# Recognition of a hemerythrin-like protein by a helical minibinder

The target was a hemerythrin-like metal-binding protein from Planctomycetota, or possibly one domain of it.

Target sequence: MVYVWDGSMTTGIPRIDAQHQELLHKLNGLLAAMKARKGQEELANLIGFLGEYAVKHFSDEEAVMERRKCPLALTNKLGHQQFVRKFQNFKKRFETEGPTPSLVLELQKELCDWVIQHIKHVDTKLASVVNQSAP

Starting minibinder, 84 residues: QLDPSDFFPERTARRAARSVRREARRIARRRGARSDPSLLRAVRRAVLRLVARYPDDHDLHLALGFIFDSLRGNGRALRRFLAQ

Computed backbone of the complex, before any changes:
Amino acid sequence: MVYVWDGSMTTGIPRIDAQHQELLHKLNGLLAAMKARKGQEELANLIGFLGEYAVKHFSDEEAVMERRKCPLALTNKLGHQQFVRKFQNFKKRFETEGPTPSLVLELQKELCDWVIQHIKHVDTKLASVVNQSAP
Amino acid sequence: QLDPSDFFPERTARRAARSVRREARRIARRRGARSDPSLLRAVRRAVLRLVARYPDDHDLHLALGFIFDSLRGNGRALRRFLAQ
Repeated sequence: MVYVWDGSMTTGIPRIDAQHQELLHKLNGLLAAMKARKGQEELANLIGFLGEYAVKHFSDEEAVMERRKCPLALTNKLGHQQFVRKFQNFKKRFETEGPTPSLVLELQKELCDWVIQHIKHVDTKLASVVNQSAP
Repeated sequence: QLDPSDFFPERTARRAARSVRREARRIARRRGARSDPSLLRAVRRAVLRLVARYPDDHDLHLALGFIFDSLRGNGRALRRFLAQ
């Protein structure tokens, strides 16, 4: 399954939207590499790059939400902590079991689906504060 | 305006509210919290405790975050929420 960013997922902030597109690109790339049975070292590198990028993106987004006083700032931060926990579990399974079919399903269900849901339900609320004029 | 029922089941919203109110009141009492900032910190701690207790309940986490975010910057709502 390929996870695609579209205009309904916009936060109204071009830099954050570009980061979401890149995060989905990295998730799709890892999923494709696992399905293509790429080697352990290549997959480990992709997993590492994904984790580092996600943490950087989360930090940037949390700062934006705090600065803009977004109404879902804590909700967003809690979601990011959940993702980090899920990602660490995924990485641990990869390191102990290797790239099994069940691990591919975990990537799809626990990480990819989660990211799409989080963007659609939480991150898009930034648009509501970006477009606000002073009352 | 954000409607919690658009993001998670109503029963989850009610459970989140009951649980965080109870935990926040316990924390606030133990710490002698009386001011709006200290009461809000008690709510935040309660949310974090409940998230840790139920780590896989994503709907609950969203509901808890929404409750805290709705109380931030609104001292009247905060005091009303904790007064039950």

The site on the target comprised a loop from Lys69 to Leu72, the helical stretch from Ala73 to Lys86, and nearby helical residues between Glu110 and Val122. Every verdict on binding came from computation rather than measurement, as did every structure. Each mutant was made from the best binder so far, called the incumbent, and compared with it.

## The binder's second and third helices

Adding Gly65Tyr and Phe66Asp to the binder's third helix was predicted to weaken binding. The pair put a ring where there had been no side chain and replaced its aromatic neighbour with a charge. Neither this mutant nor the starting design could be placed reliably on the target, so no contact explained the loss.

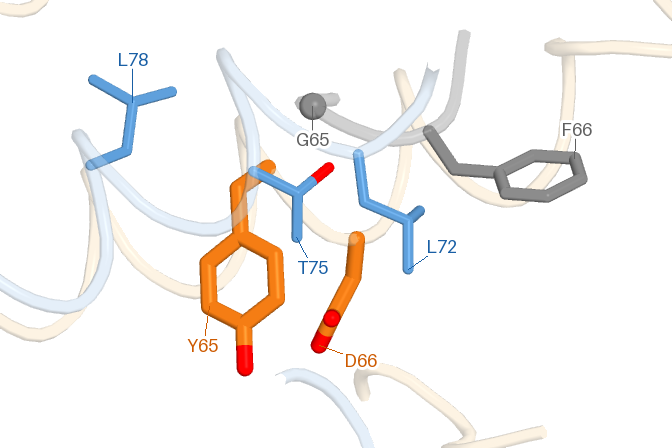
Gly65Tyr and Phe66Asp, with old side chains in gray, new ones in orange, and target Leu72, Thr75 and Leu78 in blue. Throughout, dashed lines are the polar contacts of just the one model drawn; the text counts only contacts that most of the models share.

In the Arg44Pro mutant, modelled recognition of the target was poorer. The binding geometry remained uncertain, but proline lacks an amide hydrogen and may have disrupted the second helix.

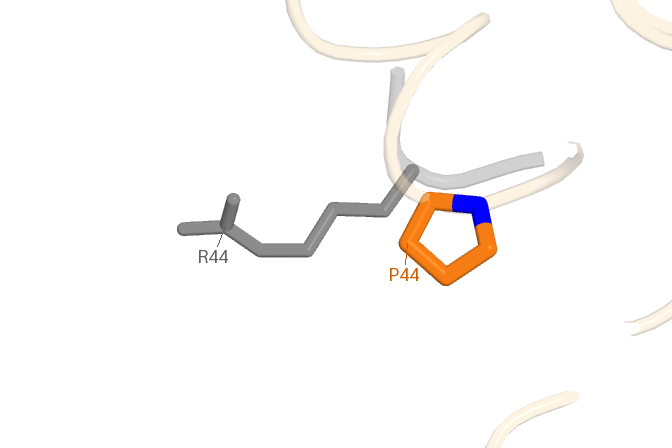
Arg44Pro, with the old binder laid onto the new pose and no target residue near enough to draw.

Gly65Ser destabilized the computed complex. With no dependable pose to inspect, one could only infer that even a small side chain was unwelcome at this point on the third helix.

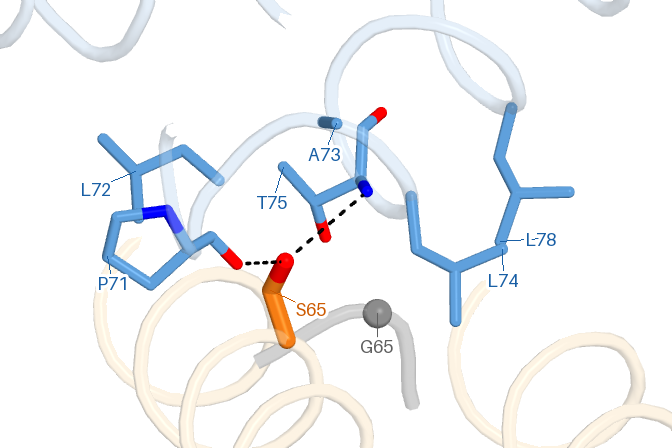
Gly65Ser beside target Pro71 through Thr75 and Leu78.

Combining Val51Tyr in the second helix with Gly65Phe was expected to loosen binding. Both added aromatic bulk, and the binder still found no definite position. The result fitted a preference for glycine at 65, although the two effects could not be separated.

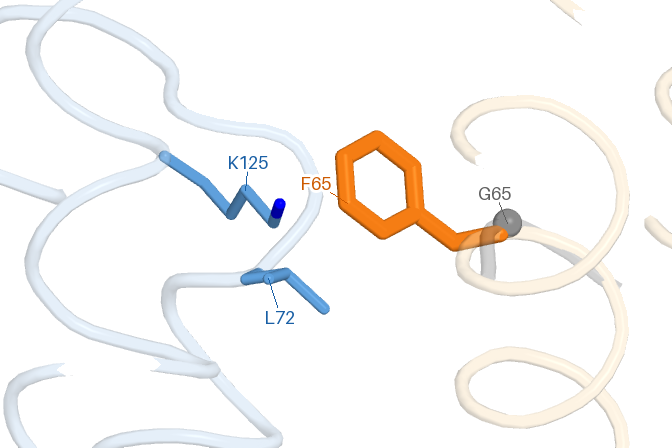
Gly65Phe with target Leu72 and Lys125, the old binder laid onto the new pose.

In the Asp69Thr mutant, predicted recognition was about the same. Removing this charge from the third helix left the docking unresolved, and the substitution was not kept.

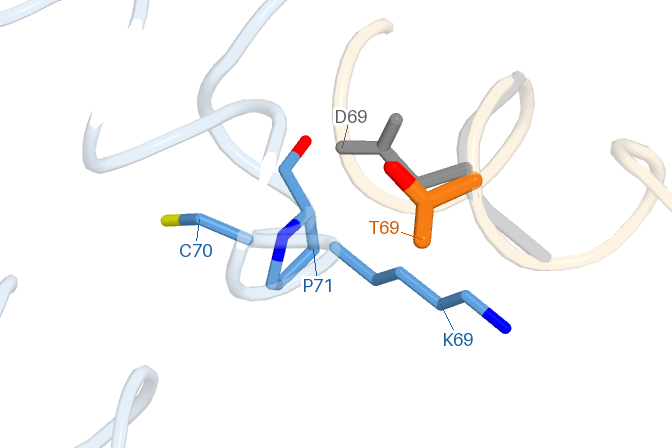
Asp69Thr with target Lys69, Cys70 and Pro71, the old binder laid onto the new pose.

Pro55Asp together with Phe68Met destabilized the modelled complex. The loop before the third helix lost a rigid residue and the helix lost a ring, but the models were too uncertain to implicate either.

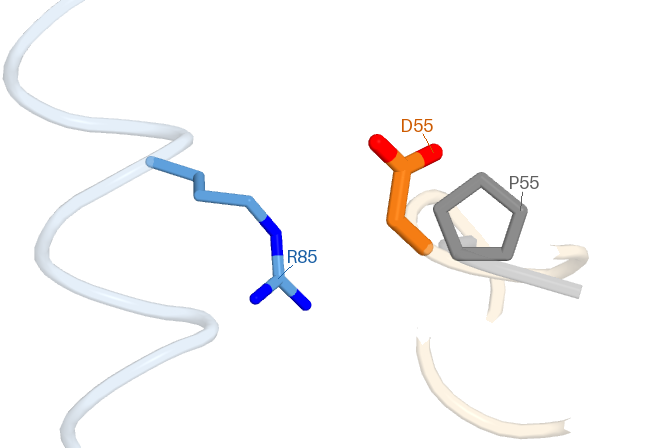
Pro55Asp beside target Arg85.

Pairing Phe68Met with Asp69Asn was predicted to weaken binding. A flexible thioether and a neutral amide replaced a ring and a carboxylate, again without trustworthy contacts to interpret. The starting design remained the incumbent.

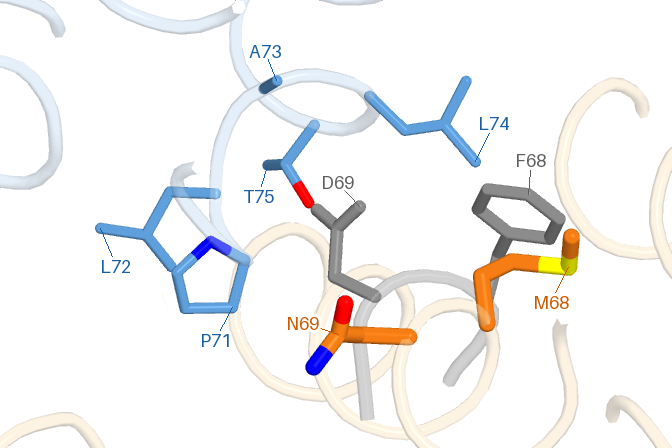
Phe68Met and Asp69Asn beside target Pro71 through Thr75.

In the mutant carrying Asp36Pro and Phe68Tyr, computed recognition was better, and a credible pose emerged. Binder Tyr68 rested against target Leu74, while Pro36, in the second helix, made no consistent contact. Tyrosine may have suited a partly exposed leucine by offering a ring with a polar tip, but the proline could have helped through the binder's shape. Both were carried forward.

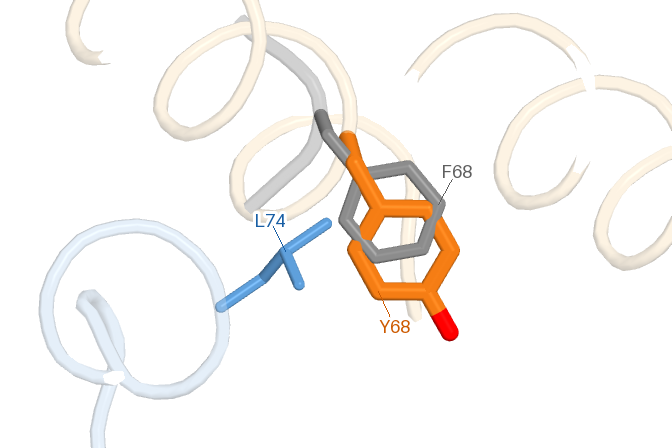
Phe68Tyr beside target Leu74.

## Around target Gln82 and His121

His61Thr stabilized the predicted complex and was retained. On the third helix, histidine had touched and hydrogen-bonded to target Gln82. Threonine did the same and also met target Leu78. Having both a hydroxyl and a methyl group, it plausibly fitted this boundary between polar and nonpolar surface.

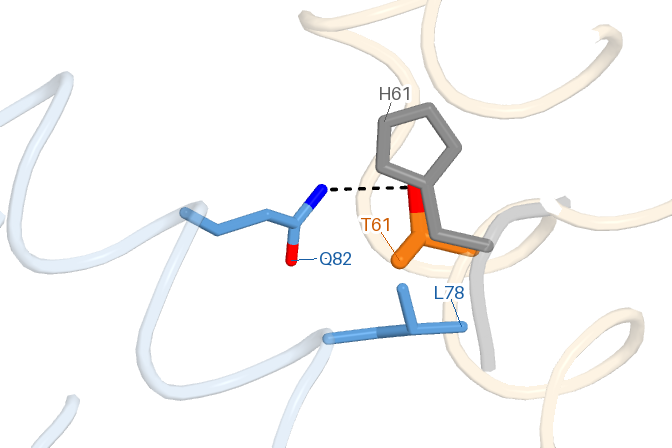
His61Thr with target Leu78 and Gln82.

Adding Asp6Gln was expected to leave binding much as it was. In the binder's N-terminal loop, either residue only grazed target His121, suggesting that the charge mattered little. Aspartate stayed.

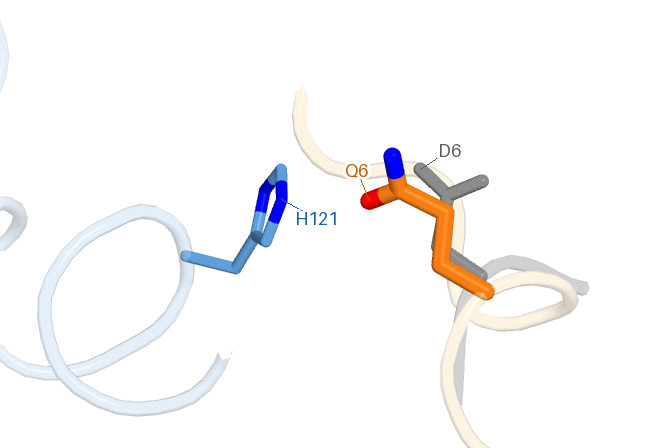
Asp6Gln with target His121, the old binder laid onto the new pose.

In the His58Asn mutant, modelled recognition was intact but no better. Near the start of the third helix, asparagine reproduced histidine's packing and hydrogen bond with target Gln82, so the ring appeared dispensable. Binder Pro55 lost contact with target Arg85, and the incumbent stood.

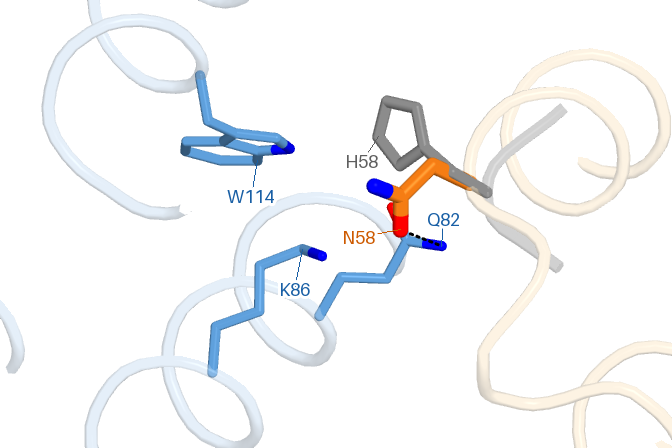
His58Asn with target Gln82, Lys86 and Trp114.

Val47Leu together with Pro55Val greatly destabilized the computed complex. Binder Val47, in the second helix, had brushed target Leu74 and Leu78, and Pro55 had lain against target Arg85. The mutant had no reliable placement at all. A larger side chain at 47, a looser loop at 55, or both may have distorted the binding face.

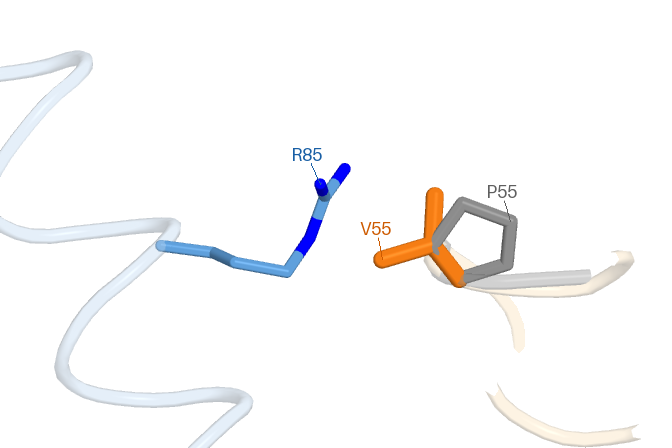
Pro55Val with target Arg85, the mutant laid onto the incumbent's pose.

Introducing His58Arg was predicted to make little difference to binding, and it was not adopted. Arginine gave up histidine's contacts with target Gln82 and leaned on target Trp114 instead. Binder Pro55 gained a backbone hydrogen bond with that glutamine, and binder Phe7 reached target Lys125, perhaps offsetting the loss.

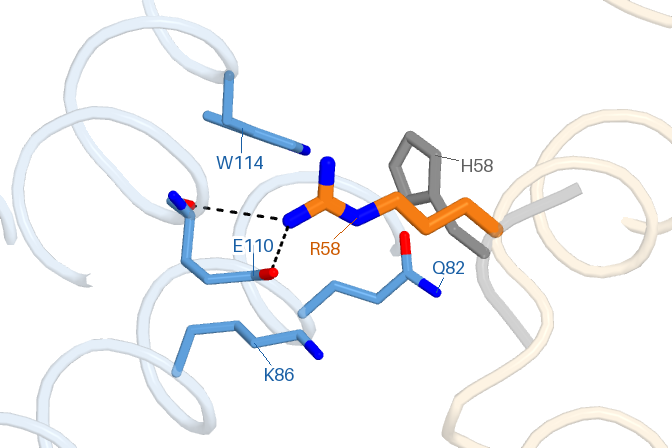
His58Arg with target Gln82, Lys86, Glu110 and Trp114.

In the His58Glu mutant, predicted recognition was better. Glutamate stayed against target Gln82, with the hydrogen bond now involving the backbone, and added packing and a salt bridge with target Lys86. This ion pair, unavailable to histidine, asparagine or arginine, probably outweighed repulsion from nearby target Glu110. The mutant became the incumbent.

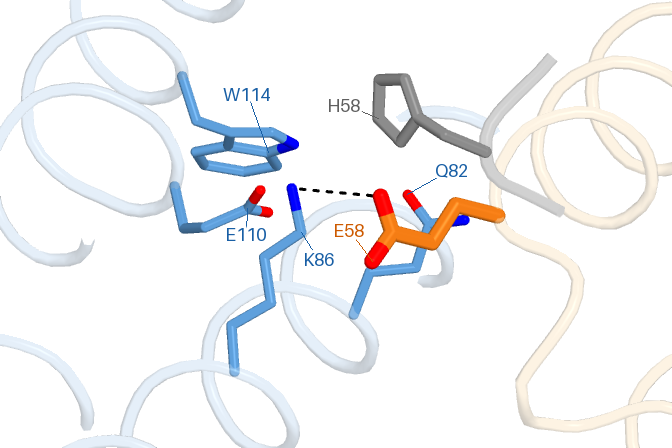
His58Glu with target Gln82, Lys86, Glu110 and Trp114.

## The target loop and its surroundings

Phe66Ala destabilized the modelled complex. The backbone hydrogen bond between this third-helix position and target Thr75 survived, but the contact with target Leu72 vanished. The loss of hydrophobic packing by the ring was the likely cost.

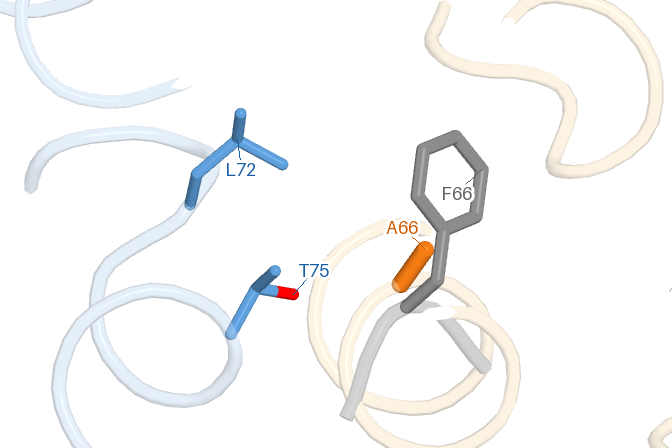
Phe66Ala with target Leu72 and Thr75.

Adding Phe7Leu to the N-terminal loop was predicted to tighten binding, and it was kept. Phenylalanine had touched target His121 and Val122, whereas leucine touched only the histidine. Elsewhere, binder Leu2 exchanged target Lys125 for target Pro71, binder Leu62 met target Thr75, and binder Asp69 gained a hydrogen bond to the backbone of target Ala73. The smaller side chain may have let the binder settle more closely around the target loop.

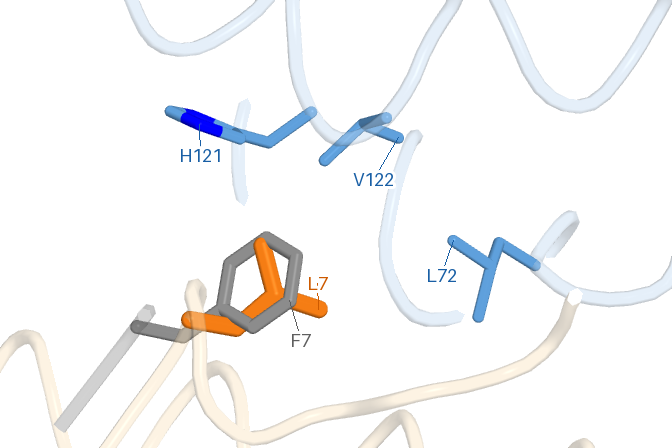
Phe7Leu with target Leu72, His121 and Val122.

When Phe66Ala was repeated on this incumbent, computed recognition was again poorer. Alanine kept the backbone bond with target Thr75 but lost target Leu72, and binder Pro55 parted from target Arg85. New contacts from binder Leu7 to target Val122 and from binder Arg72 to target Lys69 evidently did not compensate.

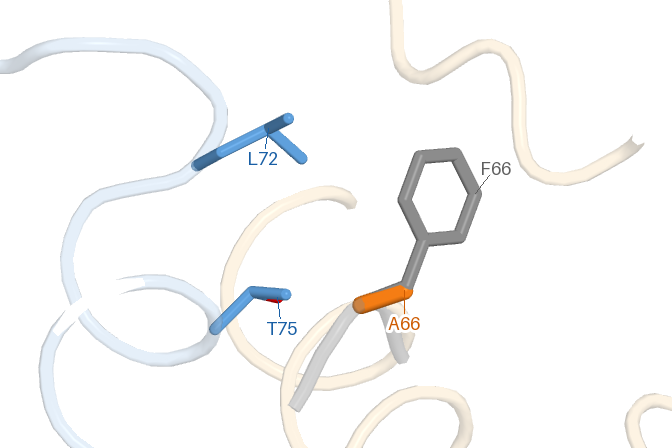
Phe66Ala with target Leu72 and Thr75.

Tyr68Pro severely destabilized the predicted complex. Proline still touched target Leu74, so the more plausible causes were distortion of the third helix and loss of the broad ring. Binder Asp6 left target His121, binder Arg44 moved away from the like charge of target Lys77, and binder Pro55 gained a backbone hydrogen bond with target Arg85.

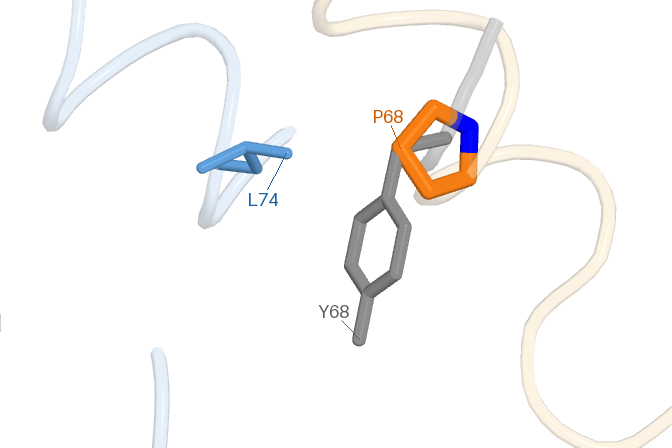
Tyr68Pro beside target Leu74.

Combining Ala52Glu with Arg72Val was expected to leave binding about the same, and neither was kept. Binder position 52, in the second helix, had no lasting target contact in either form. In the loop after the third helix, valine forfeited arginine's hydrogen bond to the backbone of target Cys70. That bond was perhaps minor, or balanced by a new backbone hydrogen bond between binder Pro55 and target Arg85.

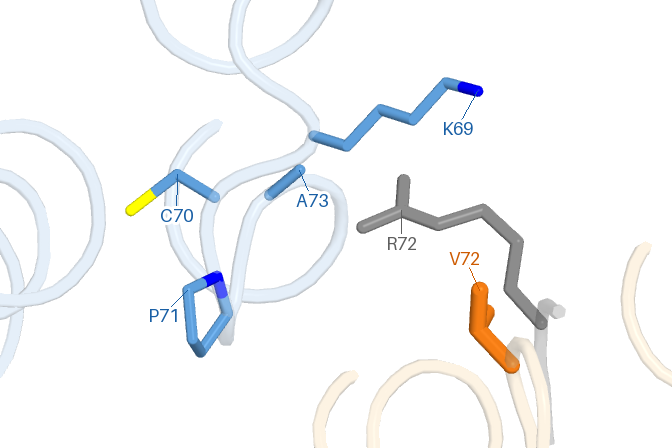
Arg72Val with target Lys69, Cys70, Pro71 and Ala73.

## The interface as a whole

The best design carried Phe7Leu, Asp36Pro, His58Glu, His61Thr and Phe68Tyr. Its predicted binding was far better than that of the start, and its interface was modelled with confidence.

Final sequence: QLDPSDLFPERTARRAARSVRREARRIARRRGARSPPSLLRAVRRAVLRLVARYPDDEDLTLALGFIYDSLRGNGRALRRFLAQ

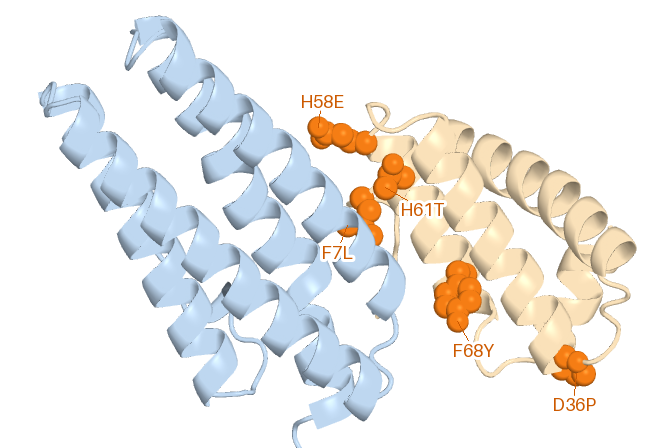
The final complex, with the target in pale blue, the binder in pale orange, and side chains that differ from the start as orange spheres.

The predictions favored a binder whose third helix carried most of the interface. At one end, they preferred an acid at 58 to pair with target Lys86 and a compact, partly polar threonine at 61 to span target Leu78 and Gln82. Farther along, they favored aromatic rings at 66 and 68 against target Leu72 and Leu74, although tyrosine's benefit was never separated from that of Pro36. In the N-terminal loop, leucine served better than phenylalanine at 7.

Several unchanged residues completed the modelled fit. Binder Gly65 made a backbone hydrogen bond with target Thr75, a close approach that may explain why every mutant with a side chain there fared worse. Binder Asp69 hydrogen-bonded to the target backbone from Ala73 to Thr75, as suits a carboxylate at the start of a helix, though it was varied only before a reliable pose existed. Binder Pro55 and Asp56 engaged target Arg85 through packing and a salt bridge, respectively.

The predictions argued against adding a side chain at 65, removing the ring at 66, placing proline at 44 or 68 and, on the evidence of double mutants alone, replacing Pro55.